# Substitutions in a minibinder against a Pectinatus PTS subunit IIA

The binder covered a mostly helical surface of the PTS lactose/cellobiose transporter subunit IIA from Pectinatus, where a long stretch of hydrophobic side chains is interrupted by a histidine and several acidic residues. All structures here were computed, and every verdict on binding is a prediction drawn from a modelled interface, not a measurement.

Target sequence: MESTETQFLTLLSNAGAARSAYIEAVSYAEKKDFEKASELIKEGDKLYAEGHKVHFKMIQKESAGQKNELSLLLIHAEDLLIGAEMFKIVAESFIRVYKNMNDEINALKGIQ

Starting binder sequence: NPVLEEAYALTRRVTRLVYAVNSAIVDSDGSSEDGIRRFTDVLKLYARAQNEFTAFLLSAELNPDADVTDEEALAEFKRMYPTPIDLLLELANQ

This is the structural model for those sequences.
Amino acid sequence: MESTETQFLTLLSNAGAARSAYIEAVSYAEKKDFEKASELIKEGDKLYAEGHKVHFKMIQKESAGQKNELSLLLIHAEDLLIGAEMFKIVAESFIRVYKNMNDEINALKGIQ
Amino acid sequence: NPVLEEAYALTRRVTRLVYAVNSAIVDSDGSSEDGIRRFTDVLKLYARAQNEFTAFLLSAELNPDADVTDEEALAEFKRMYPTPIDLLLELANQ
């Protein structure tokens, strides 16, 4: 059986990787590579989903009457996932801004 | 457990503030780069607090002599998060 610490470390890794993918998507959007930015958002979503699956397993163990230390790790695990989701919101907002700026610049130049 | 309930309440409070700030930025036509960058700066502080609390929890788990109580962990959680909450409130009032 997978230990609670191992589950937490797995969730931490997936949440961290999701956050990194979302941040990287912003960098590509700044360079006007919106296709790569979109790919990185999708990659982040997959990593987030894996972390969420681990979180759900931790909830199931908590419902079975696990120790208080498990409960603290469970609370923090949820916080890590919320943080990753917030970086998704930021990344999507930046991508939208950069797309709009690019469209406005192209319109002003009369690029066809 | 009241300690755990308080920890959940703090987490939900931060989440509500973040969504309120994000909504205000979007609704003000403040999909402006400046507004999103200020929000991003607060999120970076929040992520930094998460990393510090992660290190705290792992240190407590890896060092059994530490013998950290739930009350001590909650106090550490509350200490790490007040700056992000204050900054979120400031952004929400703009």
């Amino acid at each position: 059986m997978e230990s609670t610490e191992t589950q937490f470390l797995t969730l931490l890794s997936n949440a961290g990787a999701a956050r990194s993918a979302y941040i990287e998507a912003v960098s590509y959007a700044e360079k006007k590579d919106f296709e790569k930015a979109s790919e990185l958002i999708k990659e982040g979503d997959k990593l987030y989903a894996e972390g969420h699956k681990v979180h759900f397993k931790m909830i199931q163990k908590e419902s079975a009457g696990q120790k208080n230390e498990l409960s603290l790790l469970l609370i923090h695990a949820e916080d890590l996932l919320i943080g990753a989701e917030m970086f998704k919101i930021v990344a999507e907002s930046f991508i939208r801004v950069y797309k709009n700026m690019n469209d406005e610049i192209n319109a002003l130049k009369g690029i066809q | 457990n009241p300690v755990l309930e308080e920890a959940y309440a703090l987490t939900r409070r931060v989440t509500r503030l973040v969504y309120a700030v994000n909504s205000a930025i979007v609704d003000s036509d403040g999909s402006s780069e400046d507004g999103i960058r200020r929000f991003t700066d607060v999120l970076k502080l929040y992520a930094r607090a998460q990393n510090e609390f992660t290190a705290f929890l792992l240190s407590a788990e890896l060092n059994p002599d530490a013998d950290v109580t739930d009350e001590e962990a909650l106090a550490e959680f509350k200490r790490m998060y007040p700056t992000p909450i204050d900054l979120l409130l400031e952004l929400a009032n703009q």

The 94-residue minibinder met this surface mainly through its first two helices. Each variant was made from, and compared with, the best design so far, called the current lead. Substitutions always refer to binder residues.

1. S31W+L43F+K44G+L58D changed one loop position and three in helix 2. Binder L43 had rested against target M86, F87 and V90, and L58 against target F8 and L9, while S31 and K44 only grazed target V97 and F87, respectively. The modelled interface deteriorated sharply, and no reliable binding pose emerged. A charge facing a hydrophobic patch and a glycine within a helix were both plausible causes, but the four effects could not be separated.

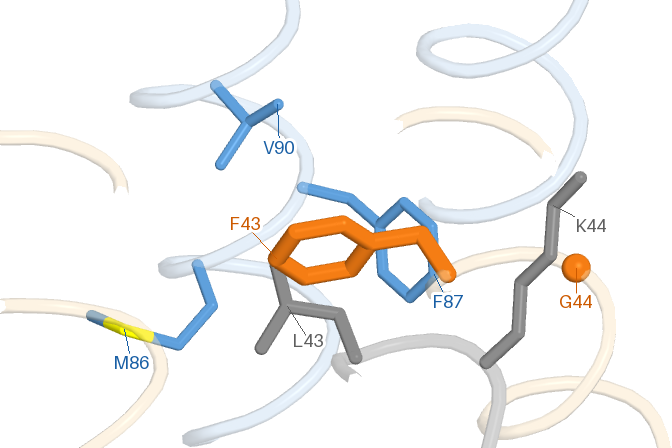
Binder L43F and K44G beside target M86, F87 and V90, with old side chains in gray, new ones in orange and target residues in blue. Each close-up shows one of several predicted models, with close polar atoms joined by dashes; a bond that most other predictions lack is treated as absent in the text.

2. T54S removed a methyl group from a helix 2 residue that had touched target F8 and L12 and hydrogen-bonded to target H76. The modelled interface improved greatly, and this variant became the current lead. Serine kept the same partners and the hydrogen bond, so the contacts did not explain the gain. Perhaps the smaller, unbranched side chain fitted more easily between the helices.

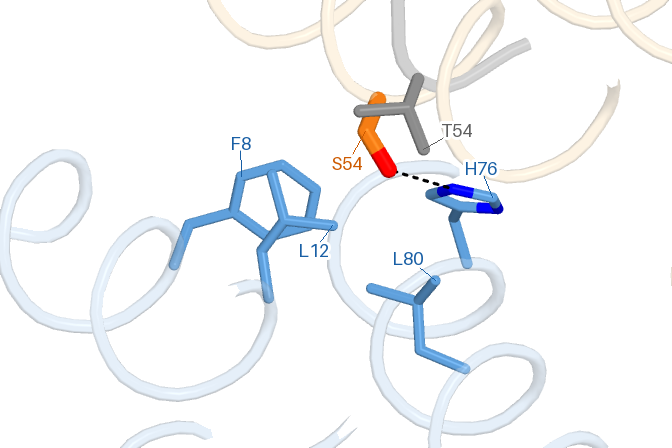
Binder T54S with target F8, L12, H76 and L80.

3. L4I+F39Y+A47K+L74K spanned all three helices. Binder L4 had contacted target S71 and I75, F39 target V90, A47 target R19 and F87, and L74 target L72. A severe deterioration of the modelled interface followed, and the binder could no longer be placed with confidence. Lysine at 47 may have been crowded or repelled by target R19, although any of the other substitutions could have contributed.

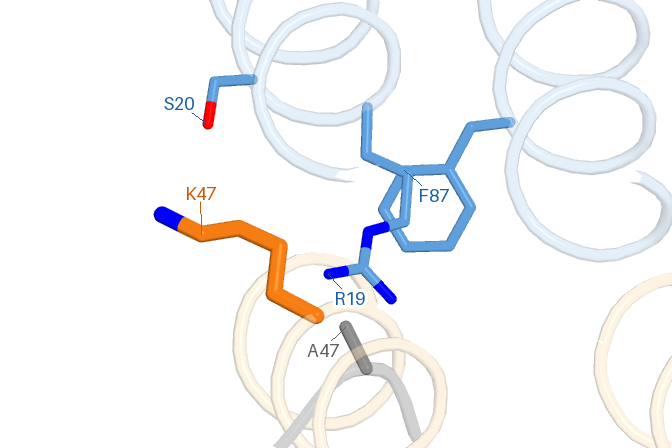
Binder A47K, laid onto the earlier design's pose, near target R19, S20 and F87.

4. G30R put arginine in the loop between helices 1 and 2, where glycine had made no consistent contact with the target. The modelled interface deteriorated markedly. Arginine only brushed target S93, R96 and V97, while the binder shifted and its L4, Y8 and V18 lost their respective contacts with target S71, I75 and M86. Glycine may have allowed a loop shape that kept helix 1 seated.

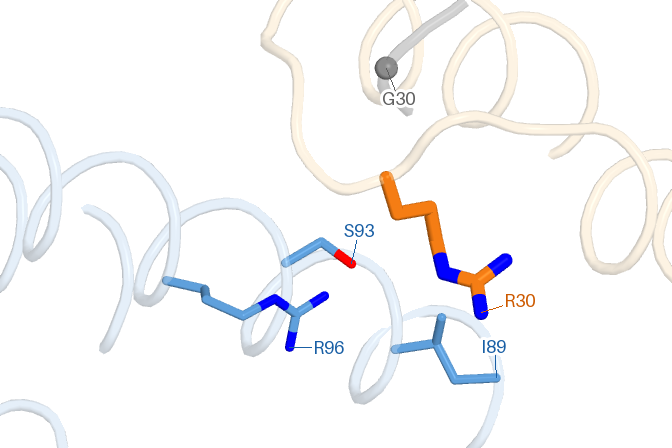
Binder G30R near target I89, S93 and R96, with the old binder laid onto the new pose.

5. N22L+E33R+L57I+L74V again altered every helix. Binder N22 had hydrogen-bonded to target S93, and E33 had lain against target Y98, near the like charge of target E30. Binder L57 had touched target L73 and H76, and L74 target L72. Together the substitutions made the modelled interface deteriorate steeply. In a shifted pose, R33 hydrogen-bonded to the backbone of target E30, but L22 and V74 had no stable partners and I57 only skimmed target L72 and L73. These losses, with others along helix 1, probably outweighed any relief of charge repulsion.

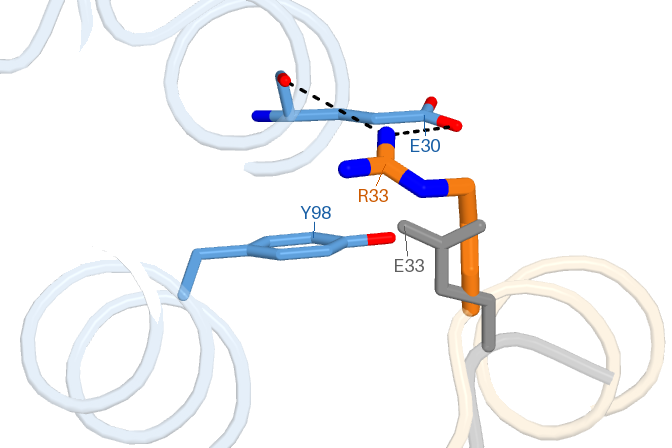
Binder E33R with target E30 and Y98.

6. V26M lengthened a helix 1 side chain that had made only glancing contact with target S93. The modelled interface deteriorated, even though methionine reached target S93, F94 and V97. The added contacts did not account for the result, though confining a long, flexible side chain may have cost more than it returned.

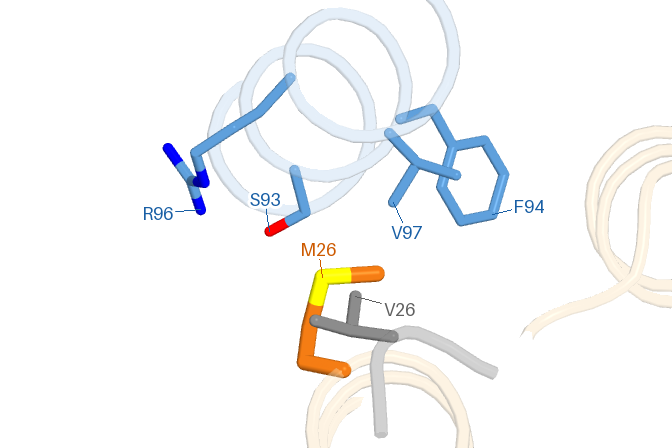
Binder V26M with target S93, F94, R96 and V97.

7. F39I replaced the helix 2 aromatic ring that had leaned on target V90. With this one change the modelled interface deteriorated drastically, leaving no dependable pose. Isoleucine is also hydrophobic, but it is shorter and branches near the backbone, so the ring's shape or reach probably mattered, either at the interface or within the binder's own fold.

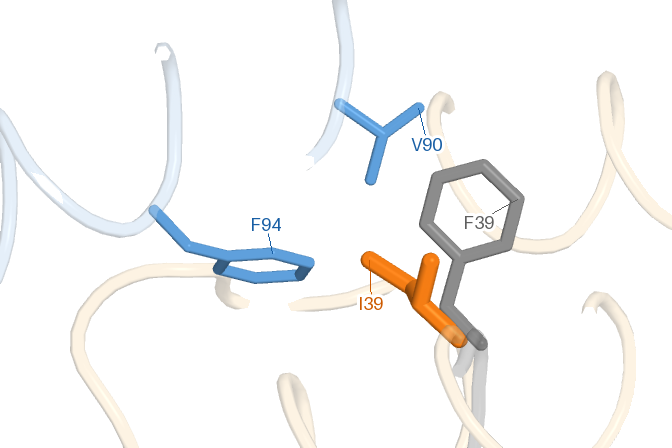
Binder F39I with target V90 and F94.

8. Y8R+T11M+S31P+L62Q combined two helix 1 substitutions with one in the loop and one in helix 2. Binder Y8 had touched target I75, T11 target D79 and L62 target E5, while S31 had grazed target V97 and M101. The modelled interface improved, and all four joined T54S in the current lead. R8 kept target I75 and added a salt bridge to target E78, and M11 spread across target I75, H76 and D79. P31 settled against target V97, and Q62 hydrogen-bonded to target E5. Better pairing with acidic residues and fuller packing both seemed helpful, but no single substitution could be credited.

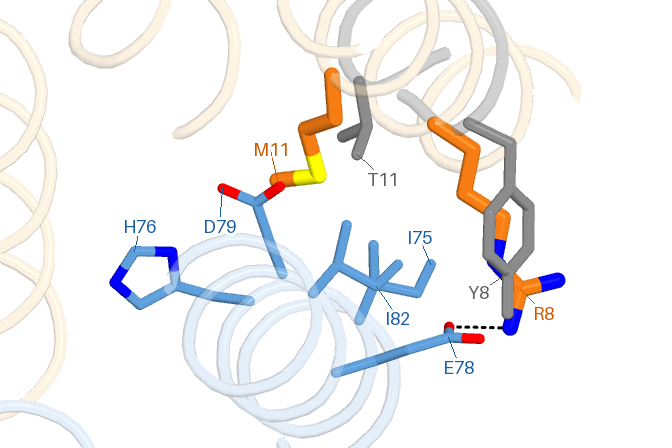
Binder T11M and Y8R with target I75, H76, E78, D79 and I82.

9. I36M altered a helix 2 residue nestled against target F94, V97 and Y98. The modelled interface was essentially unchanged, so the current lead kept isoleucine. Methionine met the same three residues, and a few extra contacts elsewhere brought no clear benefit. This patch apparently accepted either hydrophobic shape.

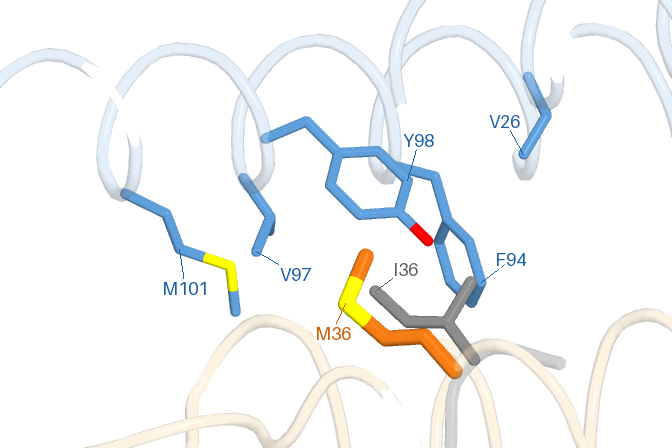
Binder I36M with target V26, F94, V97, Y98 and M101.

10. V68H changed the loop between helices 2 and 3, at a position with no persistent target contact. The modelled interface deteriorated. Histidine found no steady partner either, which left the result unexplained by contacts; an effect on the loop itself was one possibility.

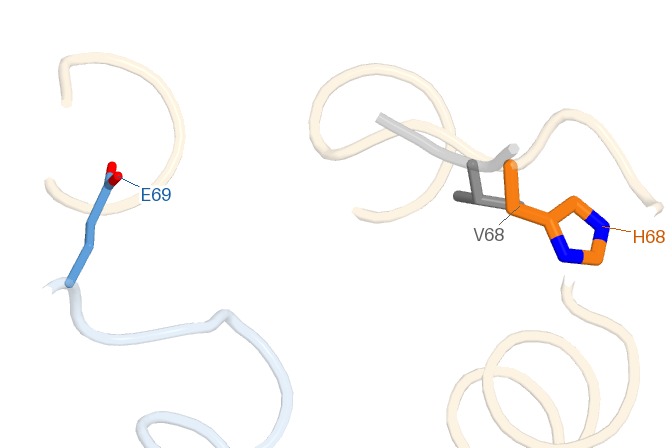
Binder V68H with target E69.

11. F53K exchanged a helix 2 ring lying against target L72 and H76 for a positively charged chain. The result was a deterioration of the modelled interface. Lysine retained target H76 and formed a salt bridge with target D79, but it gave up target L72, and binder L4 lost target S71. The new ion pair seemingly could not repay the lost aromatic packing.

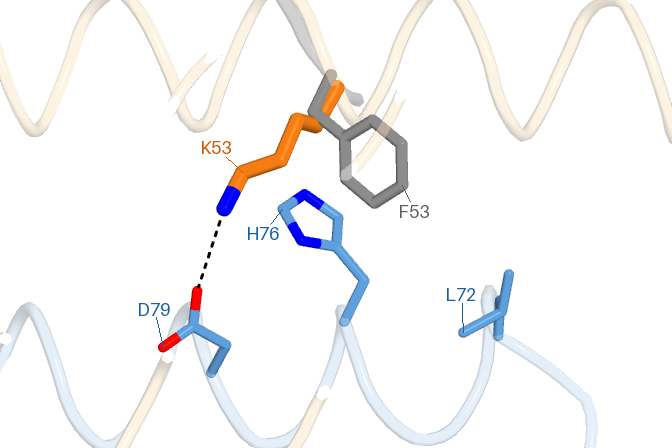
Binder F53K with target L72, H76 and D79.

12. T15R introduced a positive charge in helix 1, where threonine had touched target M86. The modelled interface improved, and the substitution was carried into the current lead. Arginine formed a salt bridge with target D79 and lay along target I82 and M86, while binder Y46 and Q50 each lost a hydrogen bond to that aspartate. Arginine probably suited this site because it could reach the charge while extending the nonpolar contact.

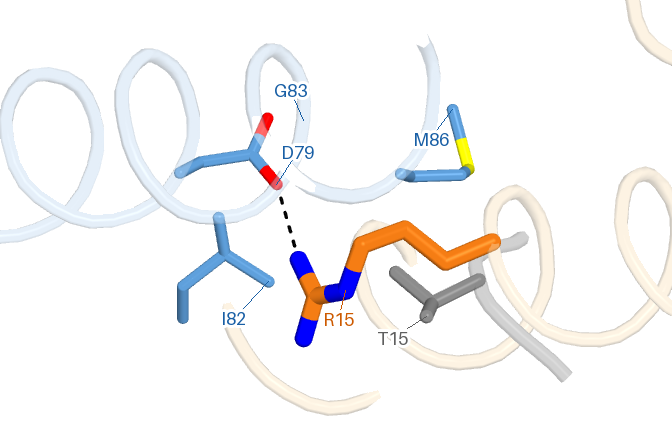
Binder T15R with target D79, I82, G83 and M86.

13. Y19R+L43V+Y46N+D70V involved all three helices. Binder Y19 had covered target M86 and I89, L43 target F87, and Y46 target M86 and F87, while D70 had lightly touched target L70, S71 and L72. The modelled interface deteriorated heavily, and the binder's placement became uncertain. Three substitutions reduced hydrophobic cover around the same target patch, a likely cause that this combination could not establish.

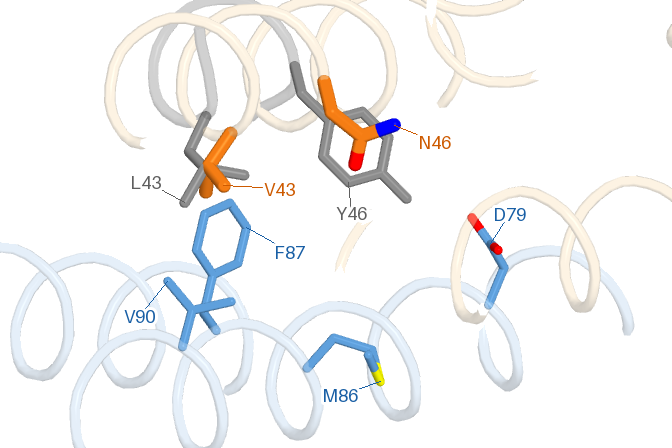
Binder L43V and Y46N with target D79, M86, F87 and V90.

14. Y46D changed only the helix 2 tyrosine that had rested on target M86 and F87. Here the modelled interface deteriorated. Aspartate scarcely reached target F87, and although binder Q50 regained hydrogen bonds to target D79, several distant contacts disappeared. A short, charged side chain was presumably a poor substitute for a ring on this nonpolar surface.

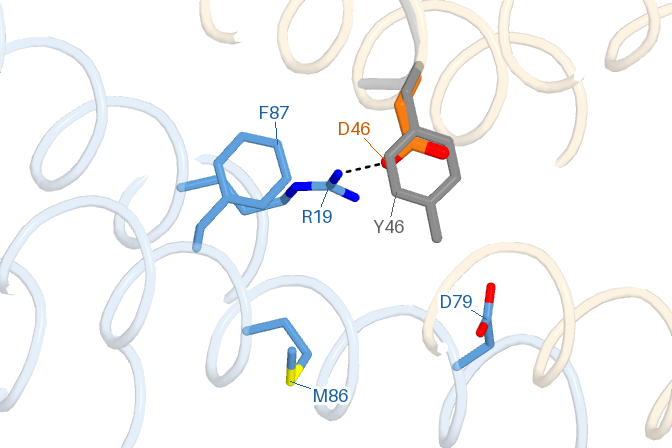
Binder Y46D with target R19, D79, M86 and F87.

15. K44N shortened and neutralised a helix 2 residue that had lain against target I23. The modelled interface held about level, and the substitution was not kept. Asparagine only brushed target I23, while other contacts came and went, suggesting that the lysine's contact contributed little.

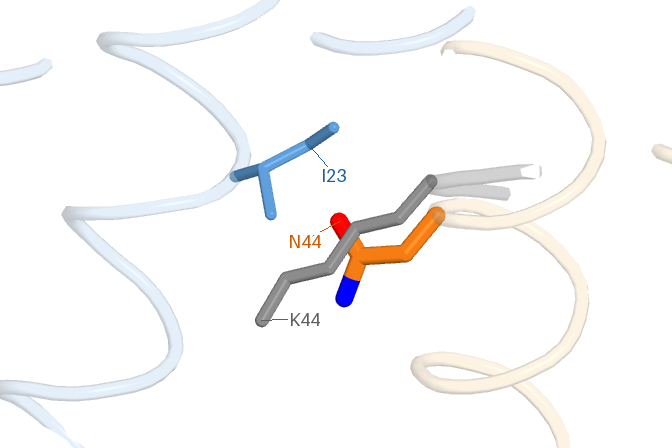
Binder K44N with target I23.

16. R15E reversed the charge of the helix 1 residue that had paired with target D79 and touched target I82 and M86. Relative to the current lead, the modelled interface deteriorated. Glutamate kept only target M86, as threonine had. Arginine's advantage over both was consistent with a useful role for its salt bridge and longer reach.

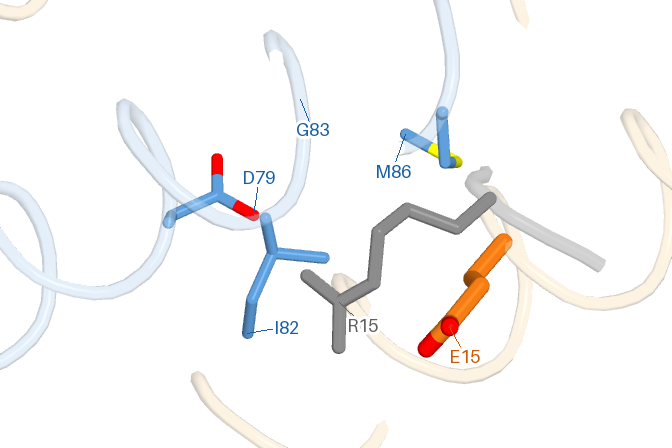
Binder R15E with target D79, I82, G83 and M86.

The best design overall was variant 12, which carried Y8R+T11M+T15R+S31P+T54S+L62Q. Its modelled interface was greatly improved over the start and was predicted with confidence.

Final binder sequence: NPVLEEARALMRRVRRLVYAVNSAIVDSDGPSEDGIRRFTDVLKLYARAQNEFSAFLLSAEQNPDADVTDEEALAEFKRMYPTPIDLLLELANQ

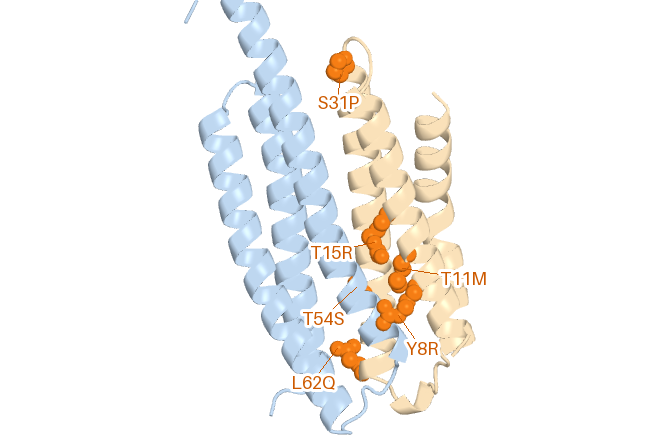
The whole final complex, with the target in pale blue, the binder in pale orange and side chains that differ from the start as orange spheres.

Against this target, the predictions favoured broad hydrophobic cover from helix 2. Aromatic residues were preferred at binder 39 (facing target V90 and F94), 46 (target M86 and F87) and 53 (target L72 and H76), each supported by a single substitution. Binder 36 accepted isoleucine or methionine, and at 54, beside target F8, L12 and H76, serine was strongly preferred to threonine. Binder leucines 43, 57 and 58 also lined the interface, though they were changed only in combinations.

On helix 1, the predictions favoured long side chains that met the target's acidic residues while preserving packing. The clearest case was binder R15 with target D79. Binder R8, paired with target E78, was supported only as part of a group with M11, P31 and Q62. The predictions argued against trading interface rings for charges, placing an acid at binder 15, lengthening binder V26 to methionine, or putting arginine at 30 or histidine at 68 in the binder's loops, even though neither original loop residue steadily touched the target.